Mutating a nanobody against a bacterial four helix bundle protein

The target is a bacterial four helix bundle protein: MSVVKSKQTEGKLLVVTKARELAAYTIKICSNEKNFPKRYRWCITAKIVDCAIDVSSNVNAANSIYVSDDNKKDYQLRRQYQTKALAETYALLSMIDIAYSVFGIESKRIEYWTRLVNEVQVLLRNWRKSDYDRYGK

The starting binder is a nanobody, numbered sequentially along its chain rather than by an antibody scheme: QLQLVESGGGLVQAGGSMRLSCAASGFAEIIRMGWHRQAPGKQRELVAKITPDGTTIDDSVKGRFTISRDNTKNTVYLQMNSLKVEDTAVYYCAALAYDDGAFTMYWGQGTQVTVSS

A model of the two together, with the target as the first chain:
Amino acid sequence: MSVVKSKQTEGKLLVVTKARELAAYTIKICSNEKNFPKRYRWCITAKIVDCAIDVSSNVNAANSIYVSDDNKKDYQLRRQYQTKALAETYALLSMIDIAYSVFGIESKRIEYWTRLVNEVQVLLRNWRKSDYDRYGK
Amino acid sequence: QLQLVESGGGLVQAGGSMRLSCAASGFAEIIRMGWHRQAPGKQRELVAKITPDGTTIDDSVKGRFTISRDNTKNTVYLQMNSLKVEDTAVYYCAALAYDDGAFTMYWGQGTQVTVSS
Repeated sequence: MSVVKSKQTEGKLLVVTKARELAAYTIKICSNEKNFPKRYRWCITAKIVDCAIDVSSNVNAANSIYVSDDNKKDYQLRRQYQTKALAETYALLSMIDIAYSVFGIESKRIEYWTRLVNEVQVLLRNWRKSDYDRYGK
Repeated sequence: QLQLVESGGGLVQAGGSMRLSCAASGFAEIIRMGWHRQAPGKQRELVAKITPDGTTIDDSVKGRFTISRDNTKNTVYLQMNSLKVEDTAVYYCAALAYDDGAFTMYWGQGTQVTVSS
């Protein structure tokens, strides 16, 4: 169905775009040694960057899986990647909170960074719900 | 000069095995290494990664592929067993490194793996 395919494509493009934006911002903010000192690079900063990249990777993996009324068997696989991406956003928020508590990062930067994570979470939850409503019975 | 050099690709029959290698040189701080693959007409996707905290293997290849690293040679390996036609792709070595004031993902040139039925 062309209409259904168009709606799927629109939603998939937005979550992919927002996950990429989150990863890029995370890399940018974490690269700043004034806020993320070198001595913490291996114990937390690298893990934050790694986690944000994995959110994007799992979103892309989910996006690469075709699901339709004629191919419902891959619904569970797509859902697994969506769930992994969502779980990683919670891990990322936890590490952002630690960084905020330990480093002197400006609160407006933390608010913006957290907003990017929340946007990805909303899109992932909506995507999982849409897939469940269509294919998950 | 920063380099990632893949080797070990080629043609193999389904059910066979293959080992890919990636040697990293010139890097001061490599945070993670891994393998991605890109099949024709598809997006590049993560296959496996290794950090000091452990490994991650994509579900599509779990139980068939393993990743390991020789820290003395700065080399990562992907052991691919029970190969299937759908594993056919260009396999790219990737390294996340802190270099010149920034985290950057570096990519190798890619090595073709072709699995024939």

All structures and binding outcomes here are predictions, with no measurements behind them.

The first step makes the mutation F103->W in the binder's CDR3. Owing to it, the complex is predicted to weaken greatly. F103 lies against target C30, S31, R41, T45, A46 and V49, and its backbone hydrogen bonds to S31. Tryptophan keeps all this and adds a hydrogen bond to the C30 backbone, but binder P52 leaves target W42 and binder Y98 loses its bond to the S31 backbone. The larger ring may fit only at its neighbors' expense. The starting design remains the template, the best design so far.

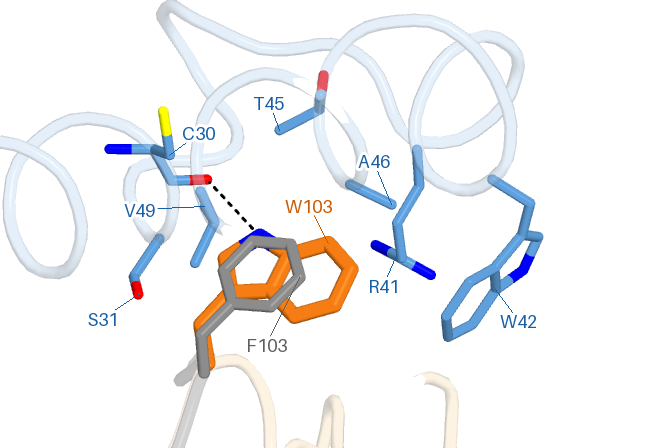
F103->W among target C30, S31, R41, T45, A46 and V49, with the old side chain gray, the new one orange and target residues blue. Each close-up shows one of several predicted models, with close polar atoms joined by dashes; some don't hold up in repeat predictions, and the text doesn't count them.

If the binder takes on K49->T in CDR2, its engagement with the target is expected to be severely impaired. K49 forms salt bridges with target D50 and D54. The variant cannot be placed reliably, but a short, neutral threonine presumably cannot replace those bridges. The template keeps K49.

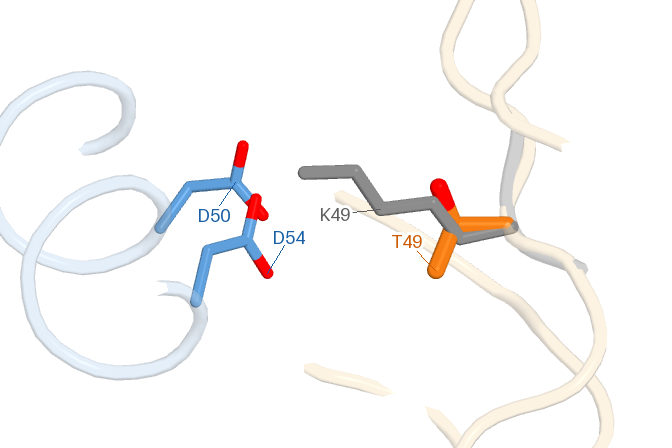
K49->T near target D50 and D54, with the variant laid onto the template's pose.

With E29->D in CDR1 and F103->W together, the binder is predicted to rank far below the template. Binder E29 pairs with target R41, which F103 also touches. No dependable pose emerges, so the new contacts are unknown. Tryptophan was costly alone and may be enough to explain the result. Neither mutation is kept.

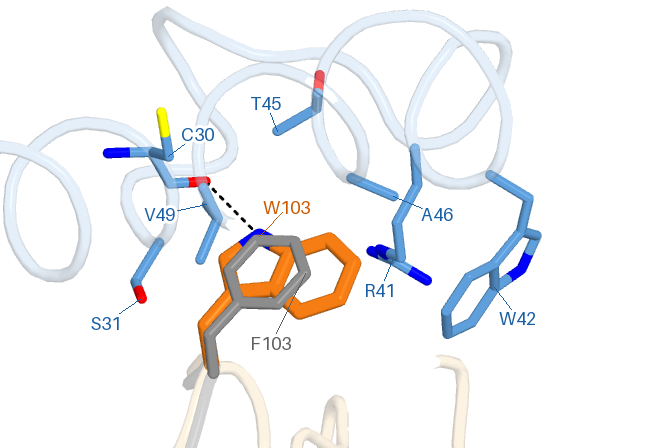
F103->W with target C30, S31, R41, W42, T45, A46 and V49.

The I31->Y change in CDR1 helps predicted binding. Isoleucine touches target W42 and A46, while tyrosine covers both and reaches K47 and D50. Its broad ring and polar tip plausibly suit a patch where nonpolar and charged residues meet. The gain comes although binder E29 loses its salt bridge to target R41, and binder P52 its contact with W42. Y31 joins the template.

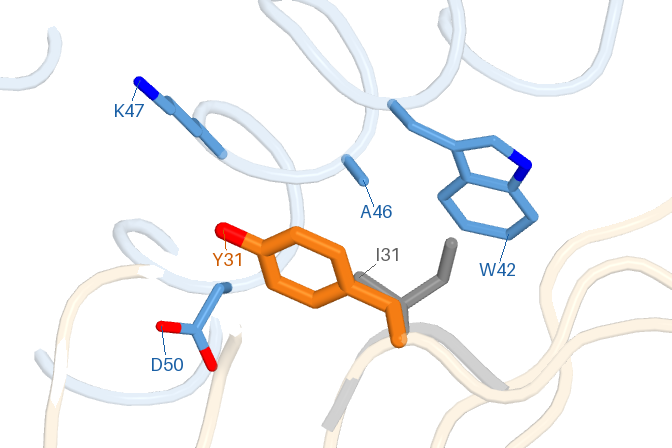
I31->Y beside target W42, A46, K47 and D50.

In the next step, E29->D and the CDR3 mutation Y98->W render the modelled binder stickier toward the target. Binder residue 29 still rests on target W42 but no longer hydrogen bonds to it. W98 keeps the tyrosine's packing against target S31, R41 and W42 and adds E33, while giving up a hydrogen bond to the S31 backbone. Binder F103 also stops packing against S31. The wider ring may cover this surface better, but neither mutation can be credited alone. Both enter the template.

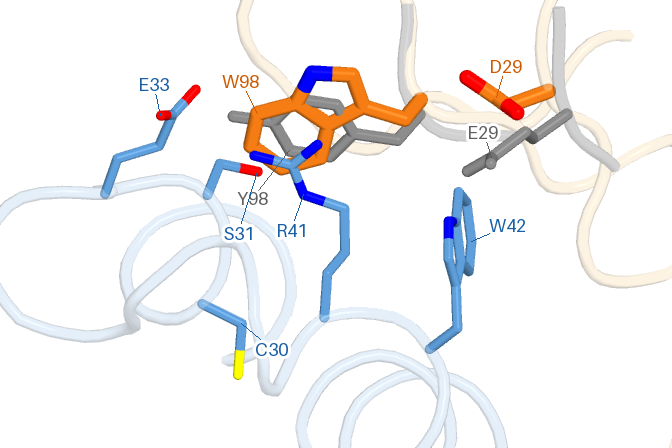
Y98->W and E29->D near target S31, E33, R41 and W42.

The interface after Y31->I and W98->Y, which restore two starting residues, is predicted to be far less stable. I31 holds target W42 and A46 but misses D50. Y98 makes hydrogen bonds to target E33, R41 and the S31 backbone, yet loses W42. The added bonds apparently do not repay the lost packing, though the two mutations' shares are unresolved. The template stands.

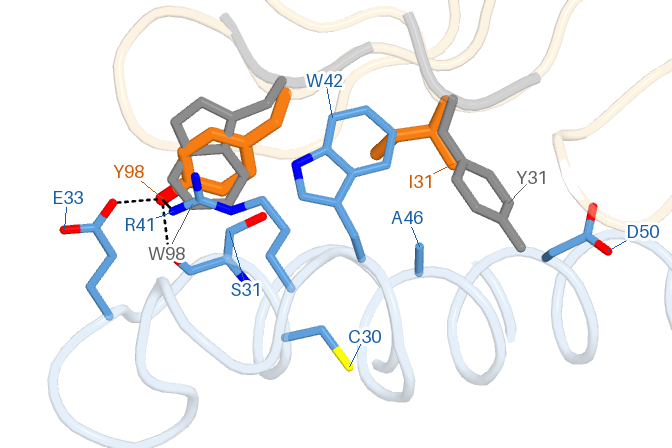
W98->Y and Y31->I with target S31, E33, R41, W42, A46 and D50.

Owing to R32->Y in CDR1, the modelled complex weakens sharply. Like binder K49, R32 forms salt bridges with target D50 and D54. Tyrosine finds no lasting contact, and the binder shifts on the target. This acidic pair seems to need both positive partners, and R32 stays.

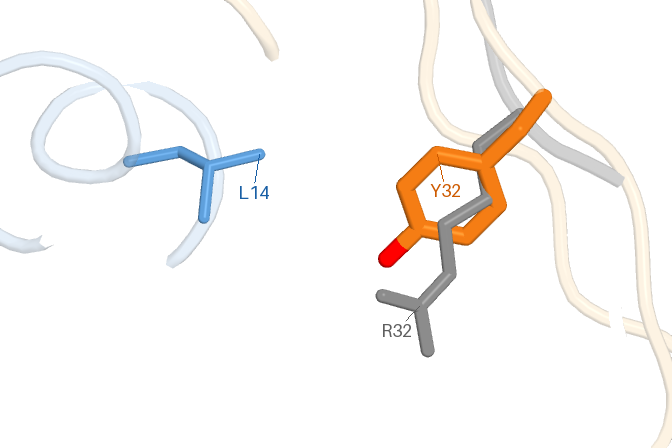
R32->Y with target L14, the template binder laid onto the new pose.

If the binder takes on L96->D in CDR3, its predicted engagement is greatly impaired. Leucine sits against the nonpolar target residues V49 and I53. The variant has no trustworthy pose, but aspartate would probably bury a charge there, close to the like charge of target D50. The mutation is dropped.

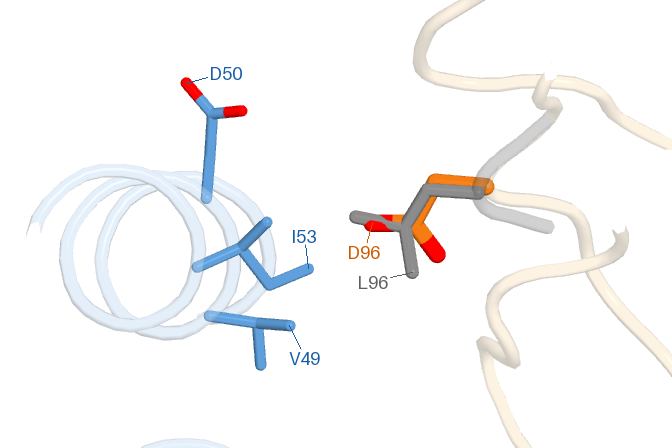
L96->D near target V49, D50 and I53, with the variant laid onto the template's pose.

With L96->F, the binder is computed to rank far below the template. Phenylalanine retains target V49 and I53 and also touches D50, so lost contacts do not explain the result. Taken with the previous step, it suggests that the site needs leucine's size and shape as well as its nonpolar character. L96 remains.

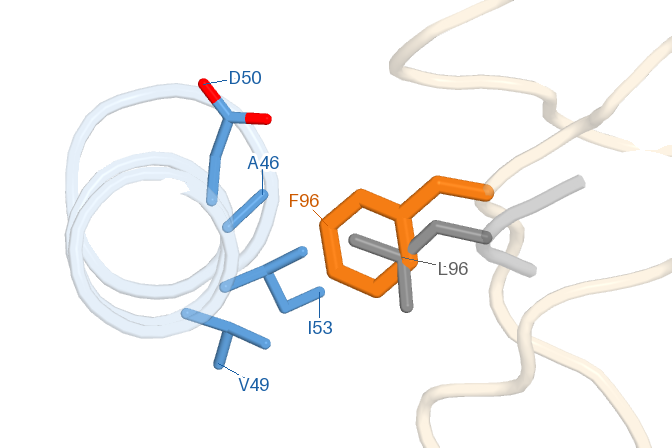
L96->F against target A46, V49, D50 and I53.

The combination of Y31->L and the CDR2 mutation D58->S badly hurts predicted binding. Leucine touches target W42 and A46 but falls short of D50. Serine preserves the hydrogen bond to target Y81 without the aspartate's packing. Elsewhere, binder R32 gains contacts with target D50 and I53, and binder L46 with target S57, while binder F103 loses target A46. Either mutation could be responsible, and neither is carried forward.

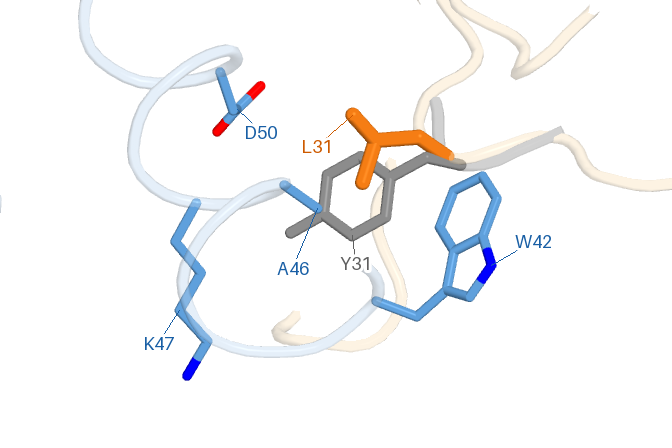
Y31->L beside target W42, A46, K47 and D50.

In CDR3, M105->Y renders the binder stickier toward the target in the prediction. Both side chains lean on target I53. The new contacts arise in the binder's framework, where E45 now meets target A61 and hydrogen bonds to S64. The stiffer ring may seat the nanobody so that its framework lies closer to this helix. Y105 joins the template.

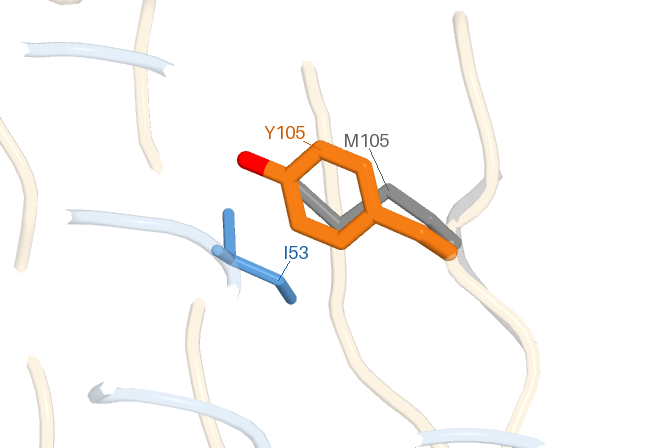
M105->Y against target I53.

The interface after Y31->I alone is expected to be far less stable. Isoleucine again keeps target W42 and A46 and loses D50. Binder R32 now packs against D50, while binder F103 parts from W42. This step isolates position 31 and supports the idea that tyrosine's longer reach matters. The template keeps Y31.

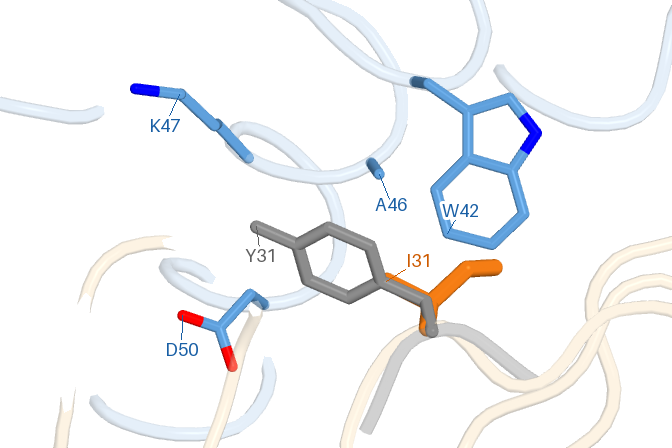
Y31->I with target W42, A46, K47 and D50.

Owing to D29->L and Y31->F together, the complex is predicted to weaken greatly. In the template both residues touch target W42, and Y31 extends to A46 and D50. The variant settles into no convincing pose. Losing the tyrosine hydroxyl could matter, as could losing the aspartate's charge, but this step cannot separate them. Both mutations are discarded.

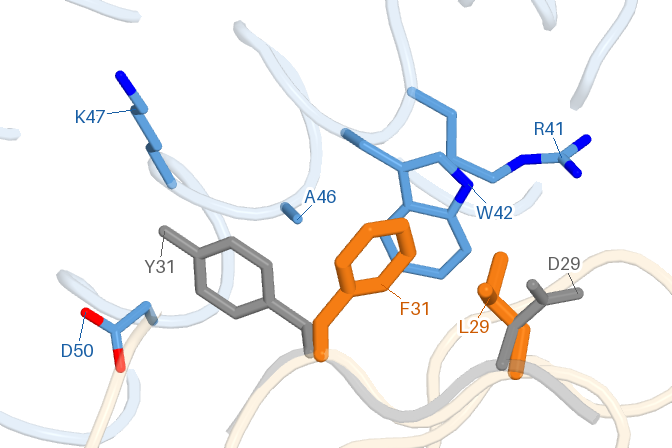
Y31->F and D29->L near target R41, W42, A46 and D50, with the variant laid onto the template's pose.

If the binder takes on F103->Q, its engagement is expected to be impaired. Glutamine keeps the backbone hydrogen bond to target S31 and the contact with A46, but abandons C30, R41, W42, T45 and V49. Binder W98 also loses target S31 and E33. New contacts from binder P52 to W42 and from the binder's G101 backbone to R41 do not make up the difference. A slim, polar side chain probably fills this site poorly, and F103 is retained.

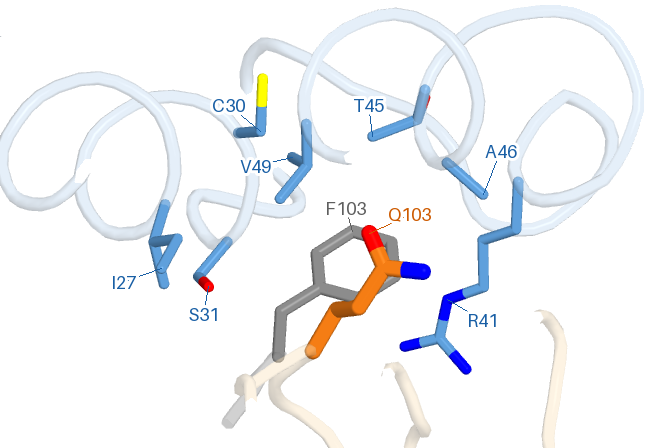
F103->Q among target C30, S31, R41, T45, A46 and V49.

With D58->I, the binder is predicted to rank below the template. Aspartate both packs against target Y81 and hydrogen bonds to it, whereas isoleucine only grazes it. The nonpolar side chain cannot accept that bond, which may account for part of the loss. The template is unchanged.

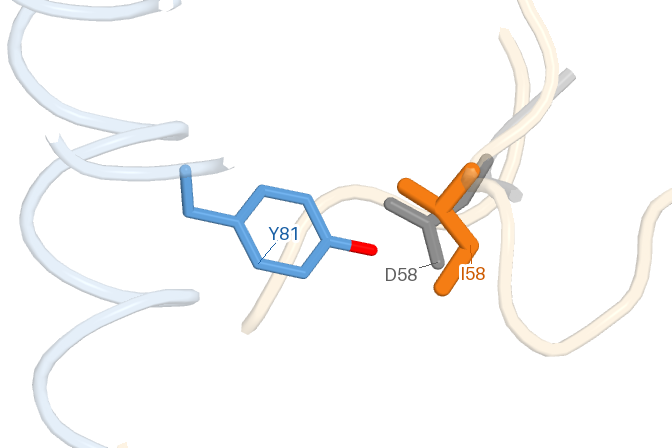
D58->I beside target Y81.

The A102->E change in CDR3 is roughly neutral for predicted binding. Alanine and glutamate each just brush target S31, so the added charge presumably has little to act on. The template keeps A102.

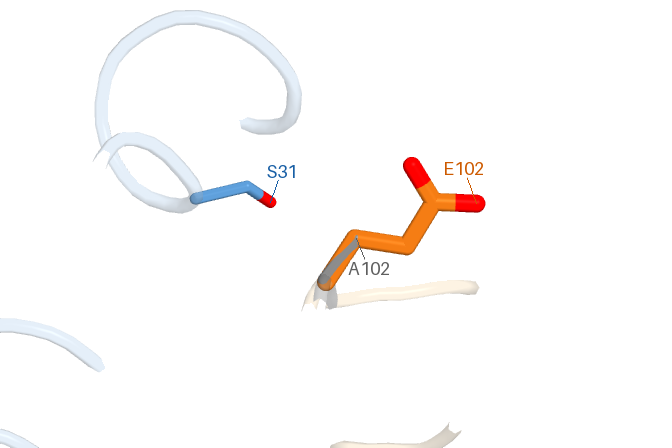
A102->E beside target S31.

The best design is the template formed at the M105->Y step, carrying E29->D, I31->Y, Y98->W and M105->Y. Its interface is modelled with confidence, and it is predicted to bind far better than the start.

Its sequence is: QLQLVESGGGLVQAGGSMRLSCAASGFADIYRMGWHRQAPGKQRELVAKITPDGTTIDDSVKGRFTISRDNTKNTVYLQMNSLKVEDTAVYYCAALAWDDGAFTYYWGQGTQVTVSS

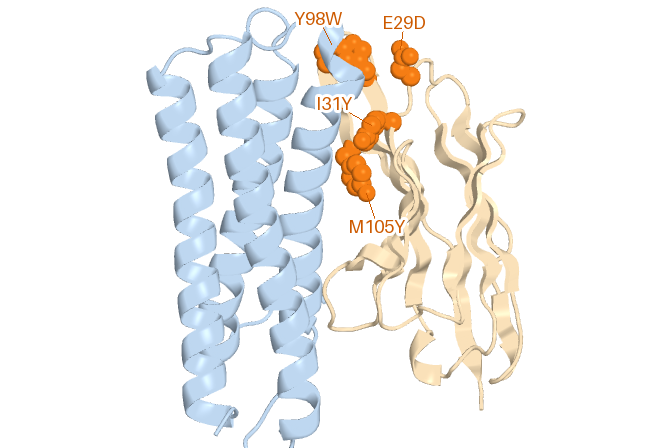
The whole final complex, with the target pale blue, the binder pale orange and the side chains that differ from the start as orange spheres.

For this target, the predictions favor positive side chains at binder R32 and K49, facing target D50 and D54, and a leucine at 96 against target V49 and I53. They favor particular aromatics around these: tyrosine at 31 to span target W42 to D50, phenylalanine at 103 between target C30 and V49, and tyrosine at 105 on target I53. Binder W98 and D29, both on target W42, are favored as a pair. Aspartate suits position 58, opposite target Y81, while 102 tolerates glutamate. Binder D53 and D59 form salt bridges with target K47 and K84 respectively, though no step tests them.

The predictions disfavor removing either positive charge, placing a charge or a ring at 96, using a smaller aliphatic residue at 31, putting isoleucine at 58, and making 103 bulkier or polar. An added contact is no guarantee of better predicted binding, since each site appears to need a side chain of the proper shape as well as the proper chemistry.